Sequence variants of a minibinder against a bacterial XRE-family transcriptional regulator

The starting design was an 88-residue minibinder that laid its third helix across a largely hydrophobic surface of its target, a bacterial transcriptional regulator of the XRE family.

Target sequence: MTVDYETSSGNVFADLGLDNADELFIRAQLGIQVFKIIRERNLTQKDAAELLGIKQPEVSAIMCGKFDRFSQERLIGFLNRLEQKVVIQVSPHLEGEPYQHVAIS

Starting binder sequence: SKNELKILNKIEKSDTKELEEFFKEIDDDVESVKKVGYGLEIEFKDGSKALVDFGGEIKFKIKNLSPEFIKSIGVFTLKFLLEAILNQ

Residues below belong to the binder unless labelled as the target's. Along helix 3, I70, K71, V75, T77, L78, K79 and L82 covered a surface that included target V12, F13, L16, L18, F25, I32, F35 and F67. I58 in a loop and F60 on strand 4 also met target V12, while K71 and E83 formed salt bridges with target D68 and R39, respectively. All structures and binding effects were computed rather than measured.

Round 1. L82N replaced a helix 3 leucine that rested against target I32. Predicted binding was essentially unchanged, and the start remained the running best. The binder shifted and N82 only grazed target I32, suggesting that the leucine contact was dispensable.

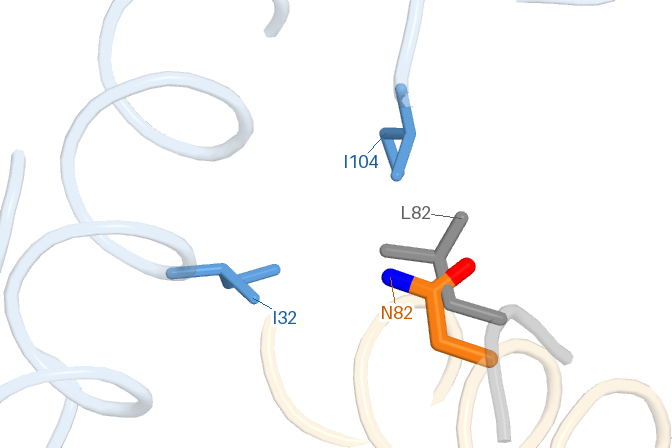
L82N beside target I32 and I104, with the old side chain gray, the new one orange and target residues blue. In every panel, a dashed line is a polar contact in that particular model; the text follows the consensus of the predictions, so the two can differ.

Round 2. E4K/E25K reversed two charges, in helices 1 and 2, neither in sustained contact with the target. The variant scored below the start. It had no reliably modelled placement, and the contacts did not explain the loss.

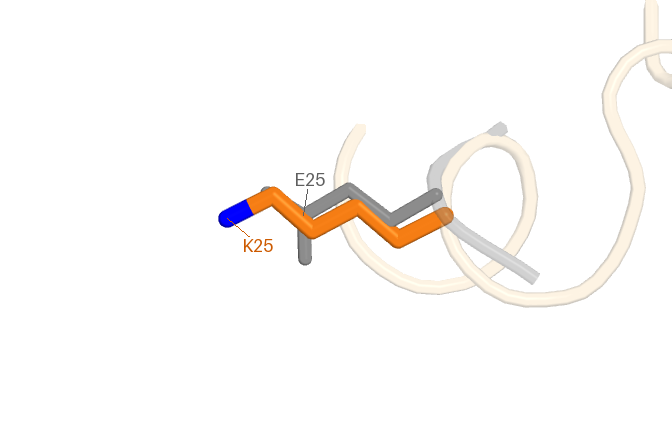
E25K overlaid on the earlier pose, with no target residue near enough to draw.

Round 3. I70K/I73L altered helix 3, where I70 lay against target L16 and L18 and I73 made no lasting contact. The pair brought a large predicted gain and became the running best. K70 kept both contacts and hydrogen-bonded to the backbone of target L16, which L73 lightly touched. Lysine may suit this site because its aliphatic stem can pack while its amine reaches a carbonyl, although neither replacement was tested alone.

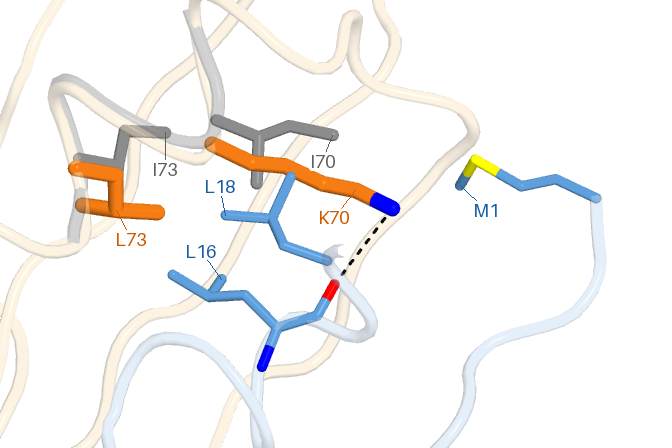
I70K/I73L with target M1, L16 and L18.

Round 4. I58H/K70I changed a loop residue that brushed target D15 and the lysine bonded to target L16. The variant was predicted to bind far worse, and its position on the target was uncertain. Isoleucine cannot make the lysine's hydrogen bond, a plausible cause, but the histidine may also have contributed.

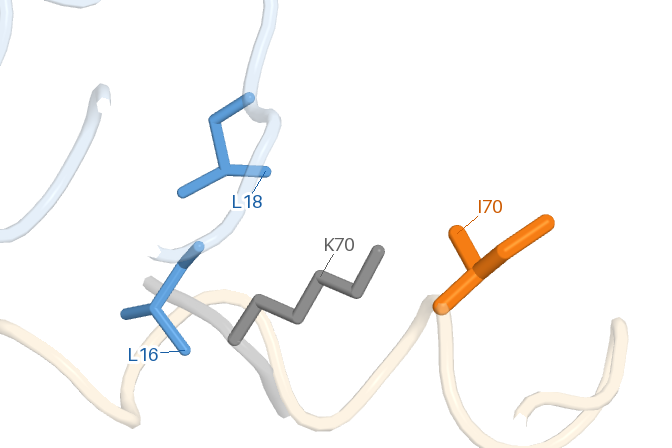
K70I overlaid on the earlier pose, with target L16 and L18.

Round 5. I58V/K70R/V75A/Q88E revisited those two positions, along with V75, which lay against target F13 and F67, and Q88, which skimmed target K36 and I104. This set came out behind in the prediction. R70 kept the backbone hydrogen bond and E88 gained a salt bridge to target K36, but R70 no longer packed against target L16, nor A75 against target F13. The lost hydrophobic packing may have outweighed the new charge pair.

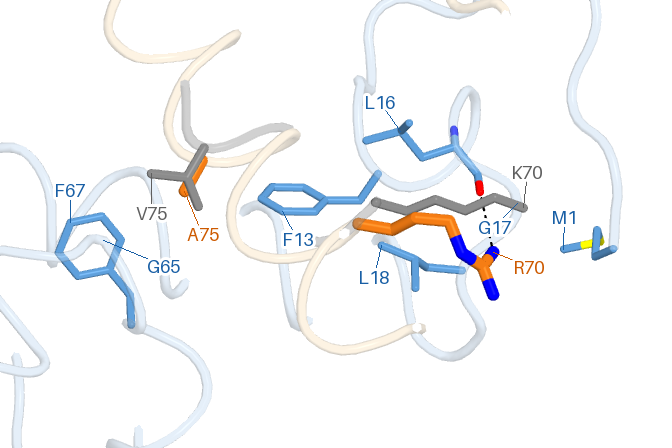
K70R/V75A with target F13, L16, L18, G65 and F67.

Round 6. F60L/Q88D exchanged the strand 4 ring that covered target V12, D15 and L16, together with the lightly engaged terminal glutamine. The result was a predicted loss. In a shifted pose, L60 reached only target L16, D88 had no stable partner, and K71 lost its packing with target L18. Leucine was probably too small to span the patch.

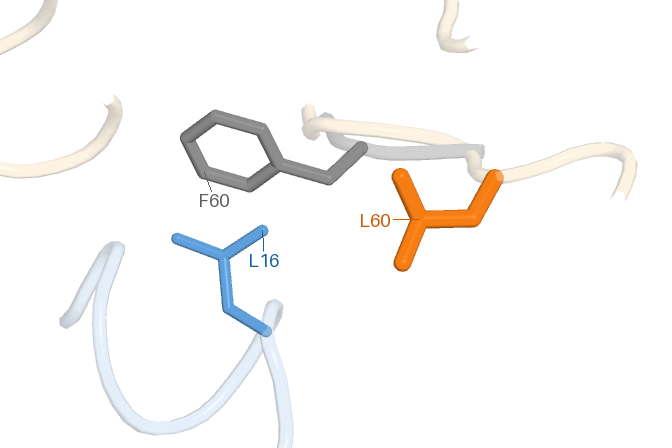
F60L with target L16, the old binder overlaid on the new pose.

Round 7. K49V/I58T/K59Y/Q88T replaced two strand lysines without steady contacts and two loop residues that only grazed the target, I58 at target D15 and Q88 at target K36 and I104. The combination scored far below the running best. No dependable complex was obtained, and the sparse original contacts did not identify a cause.

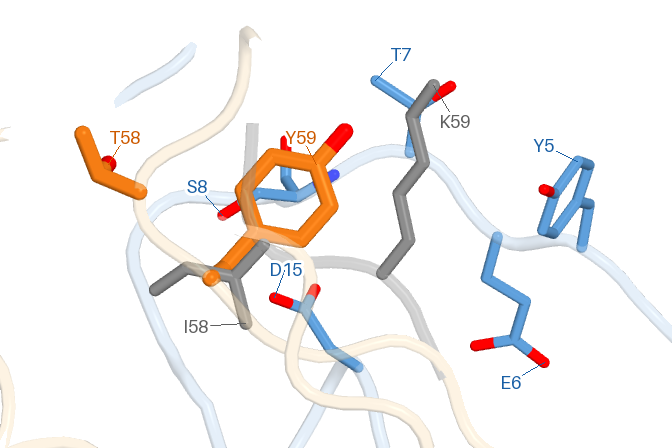
I58T/K59Y overlaid on the earlier pose, with target Y5, E6, T7, S8 and D15.

Round 8. L82N again removed the leucine lying against target I32, now in the presence of K70 and L73. Here it was expected to enhance affinity, and it was carried forward. N82 made only marginal contact with target I32, leaving the gain unexplained. The contrast with round 1 suggested that its effect depended on the rest of helix 3.

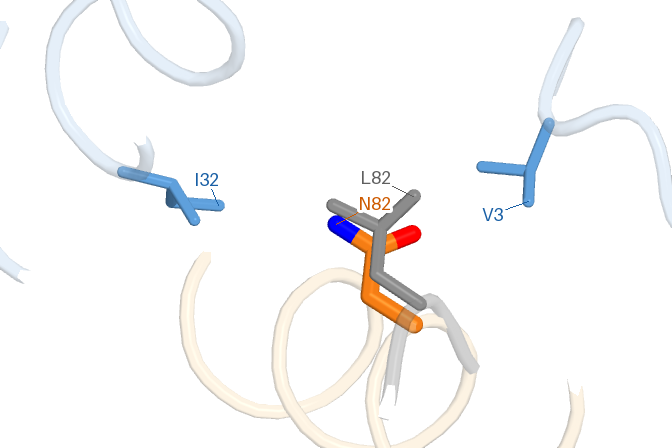
L82N with target V3 and I32.

Round 9. T77M/L86R changed a helix 3 residue touching target V12 and a loop leucine resting on target Y5. A large predicted loss followed. M77 still met target V12, whereas R86 had no consistent contact. Losing the leucine's packing against the aromatic ring may have been costly, though the bulkier methionine could not be excluded.

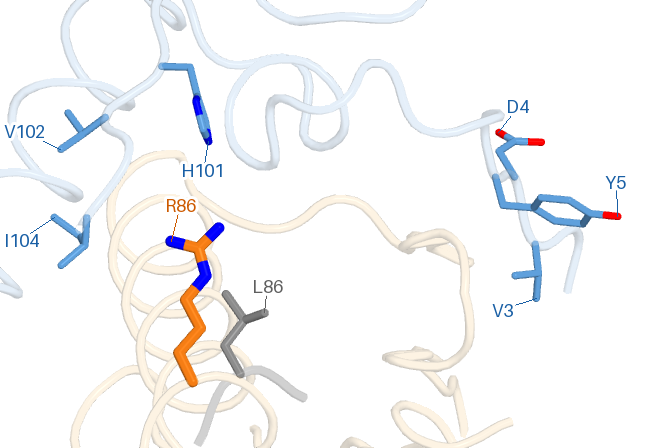
L86R with target V3, D4, Y5, H101, V102 and I104.

Round 10. E25K/F69K/G74A/L81Q involved little existing contact: E25 and F69 had no steady partners, G74 lay just within reach of target V12, F13 and L16, and L81 brushed target Y5. The variant came out ahead in the prediction and became the running best. The binder shifted, with A74 packing against target F13 and K25 grazing target C64, while K69 and Q81 were unengaged. E57, L73 and N82 gained contacts with target S8, L16 and K36, respectively, as T77 and Q88 each lost one. The alanine methyl may have filled a small gap and stabilized the helix, but its share was not isolated.

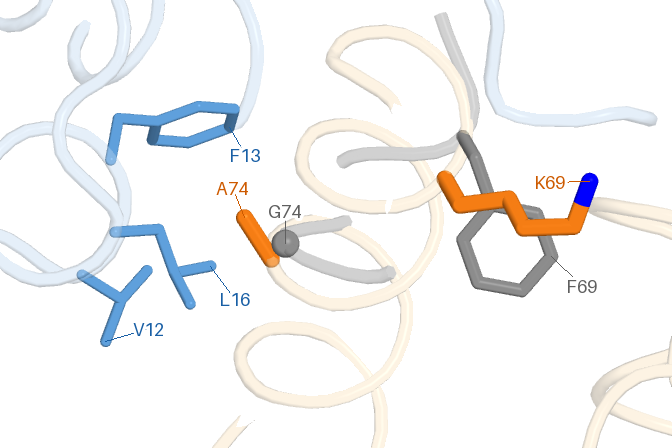
F69K/G74A with target V12, F13 and L16.

Round 11. E57F/K59R/A74E/L78F altered E57 beside target S8, the unengaged K59, and two helix 3 residues that together covered target V12, F13 and F25. Predicted binding was far worse, and the binder could not be placed with confidence. A carboxylate at 74 or a larger ring at 78 may have fitted poorly against this hydrophobic patch.

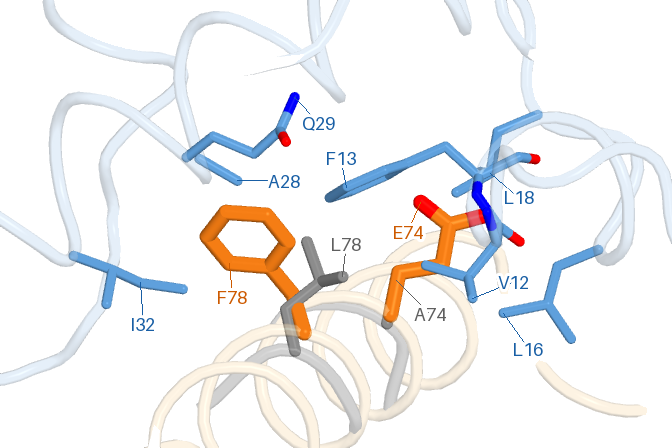
A74E/L78F overlaid on the earlier pose, with target residues including V12, F13, L16, A28 and I32.

Round 12. P67H/L86V replaced residues in glancing contact with target L18 and K36, respectively. The variant scored level with the running best and was not kept. H67 packed more fully against target L18 and V86 still skimmed target K36, so both sites appeared to tolerate these changes.

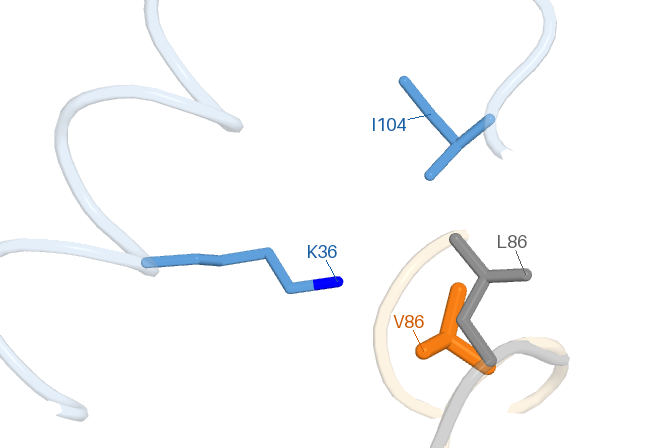
L86V with target K36 and I104.

Round 13. In I26Y/I62L/K63D/A74Y, the original I26 made a backbone hydrogen bond to target K66, I62 met target L16, K63 brushed target T2, and A74 sat against target F13. The set was expected to reduce affinity greatly. No reliable binding geometry emerged. As in round 11, crowding at position 74 was a plausible but unproven cause.

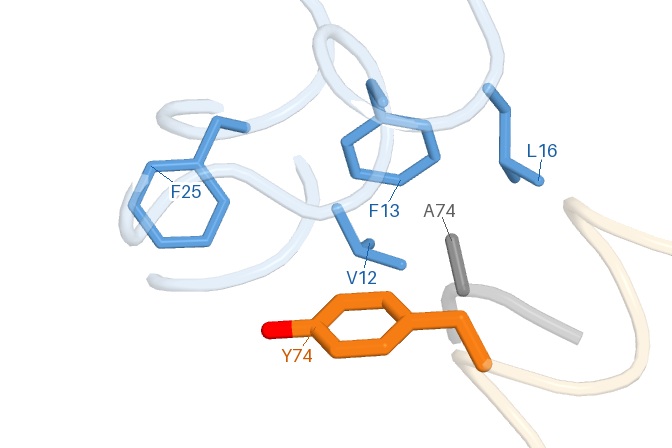
A74Y with target V12, F13, L16 and F25.

Round 14. K71R/K79M replaced two helix 3 lysines: K71 touched target L18 and paired with target D68, and K79 lay among target I32, F35 and F67. This variant was predicted to bind better and took over as the running best. Both new residues retained the packing, although the salt bridge was lost, as was a hydrogen bond from N82 to target K36. F22, I58 and K61 gained contacts with target F35, V12 and T2, respectively. Methionine probably suited the nonpolar cluster by offering similar reach without a charge, though R71 may have contributed.

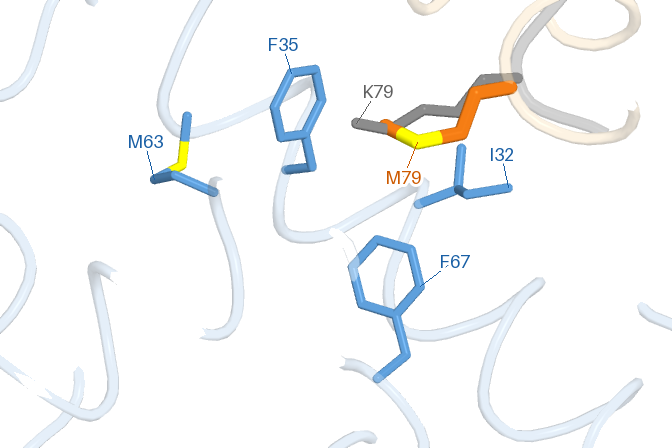
K79M with target I32, F35, M63 and F67.

Round 15. E57F/P67I/L73F/A84K changed residues touching target S8, L18 and L16, plus the loop residue A84, which nestled against target F35 and K36 and made a backbone hydrogen bond to target R39. The variant scored below the running best. F57 moved to target T7, I67 and F73 kept their predecessors' partners, and K84 disengaged. Backbone pairing also changed, with F60 bonding to target E6 instead of target Y5. Either that slip or the lost alanine contacts could account for the result.

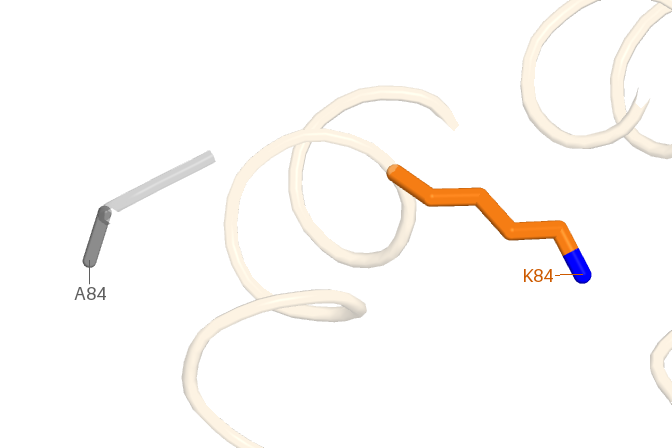
A84K, with the old binder overlaid on the new pose and no target residue near enough to draw.

Round 16. E57R/K63E reversed the charges of a loop residue against target S8 and a strand 4 residue grazing target M1 and T2. The prediction hardly moved, and the running best stood. R57 added hydrogen bonds to the backbone of target S9 and G96, while E63 made no steady contact and K61 left target T2. These changes may have offset one another.

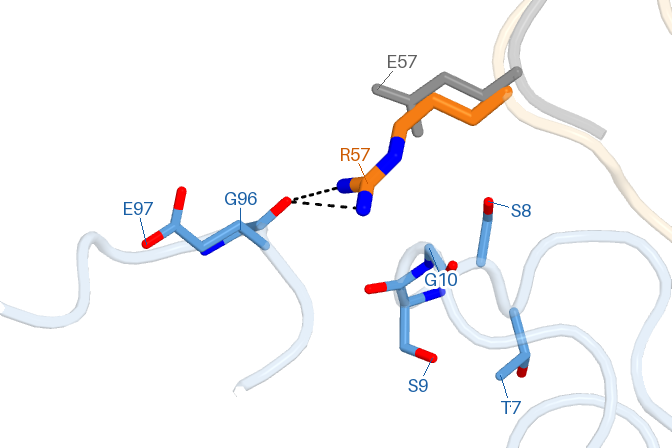
E57R with target T7, S8, S9, G10, G96 and E97.

Round 17. F60V/A84E replaced the ring over target V12, D15 and L16 and the alanine against target F35 and K36. The predicted loss was large. E84 kept its contacts and added a salt bridge to target K36, but V60 retained only target L16 and lost the backbone bond to target Y5. E57, I58 and K61 also lost contacts. Together with round 6, this suggested that F60 anchored the strand.

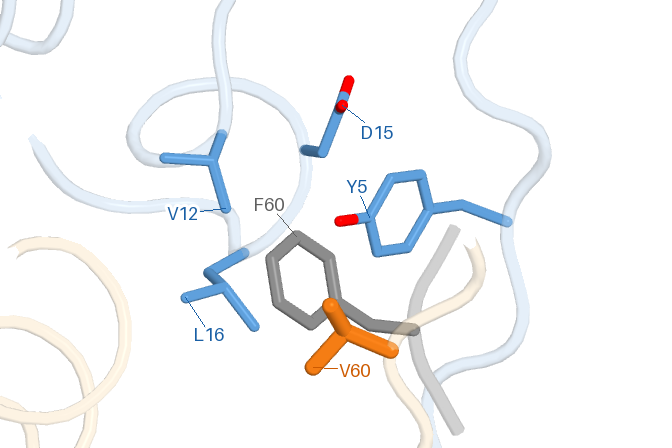
F60V with target Y5, V12, D15 and L16.

Round 18. E57Q neutralized the loop glutamate lying against target S8. Predicted affinity stayed about the same, and the replacement was not adopted. Q57 made the same contact, implying that the negative charge mattered little.

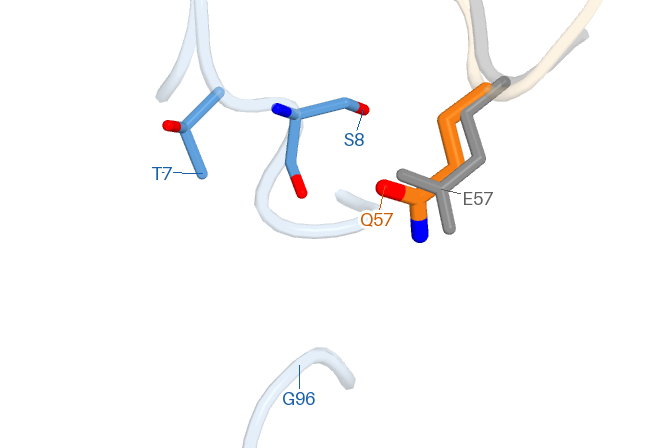
E57Q with target T7, S8 and G96.

The best design overall came from round 14. It carried E25K/F69K/I70K/K71R/I73L/G74A/K79M/L81Q/L82N, had a confidently modelled interface, and was predicted to bind far better than the start.

Final binder sequence: SKNELKILNKIEKSDTKELEEFFKKIDDDVESVKKVGYGLEIEFKDGSKALVDFGGEIKFKIKNLSPEKKRSLAVFTLMFQNEAILNQ

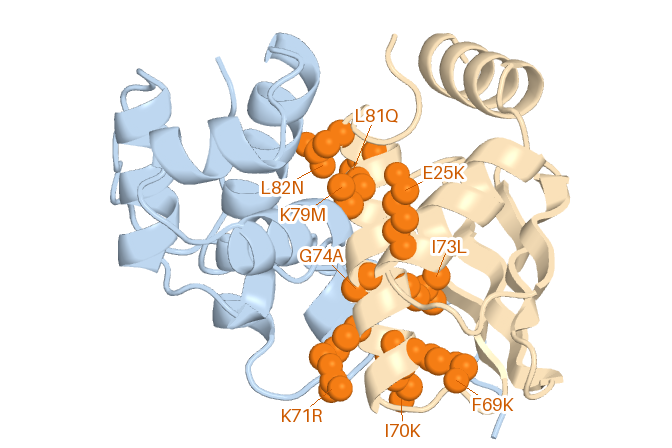
The final complex, with the target pale blue, the binder pale orange and side chains that differ from the start as orange spheres.

Against this target, the predictions favored an interface carried by helix 3 and strand 4. The helix fared best with lysine at 70 beside target L16 and L18, a small alanine at 74 against target F13, and hydrophobic V75, L78 and M79 across target F13, F25, I32, F35 and F67. Asparagine was preferred to leucine at 82 once K70 and L73 were present. The strand paired with the target's N-terminal backbone and fared best with aromatic F60, while nearby position 57 tolerated acidic, neutral polar and basic side chains.

The predictions disfavored variants with smaller side chains at 60 or 75, bulk or charge at 74, polar residues at 58, or lysine at 84, and added salt bridges did not make up for lost packing. Most of these preferences were inferred from combined replacements, so they remained tentative for any single position.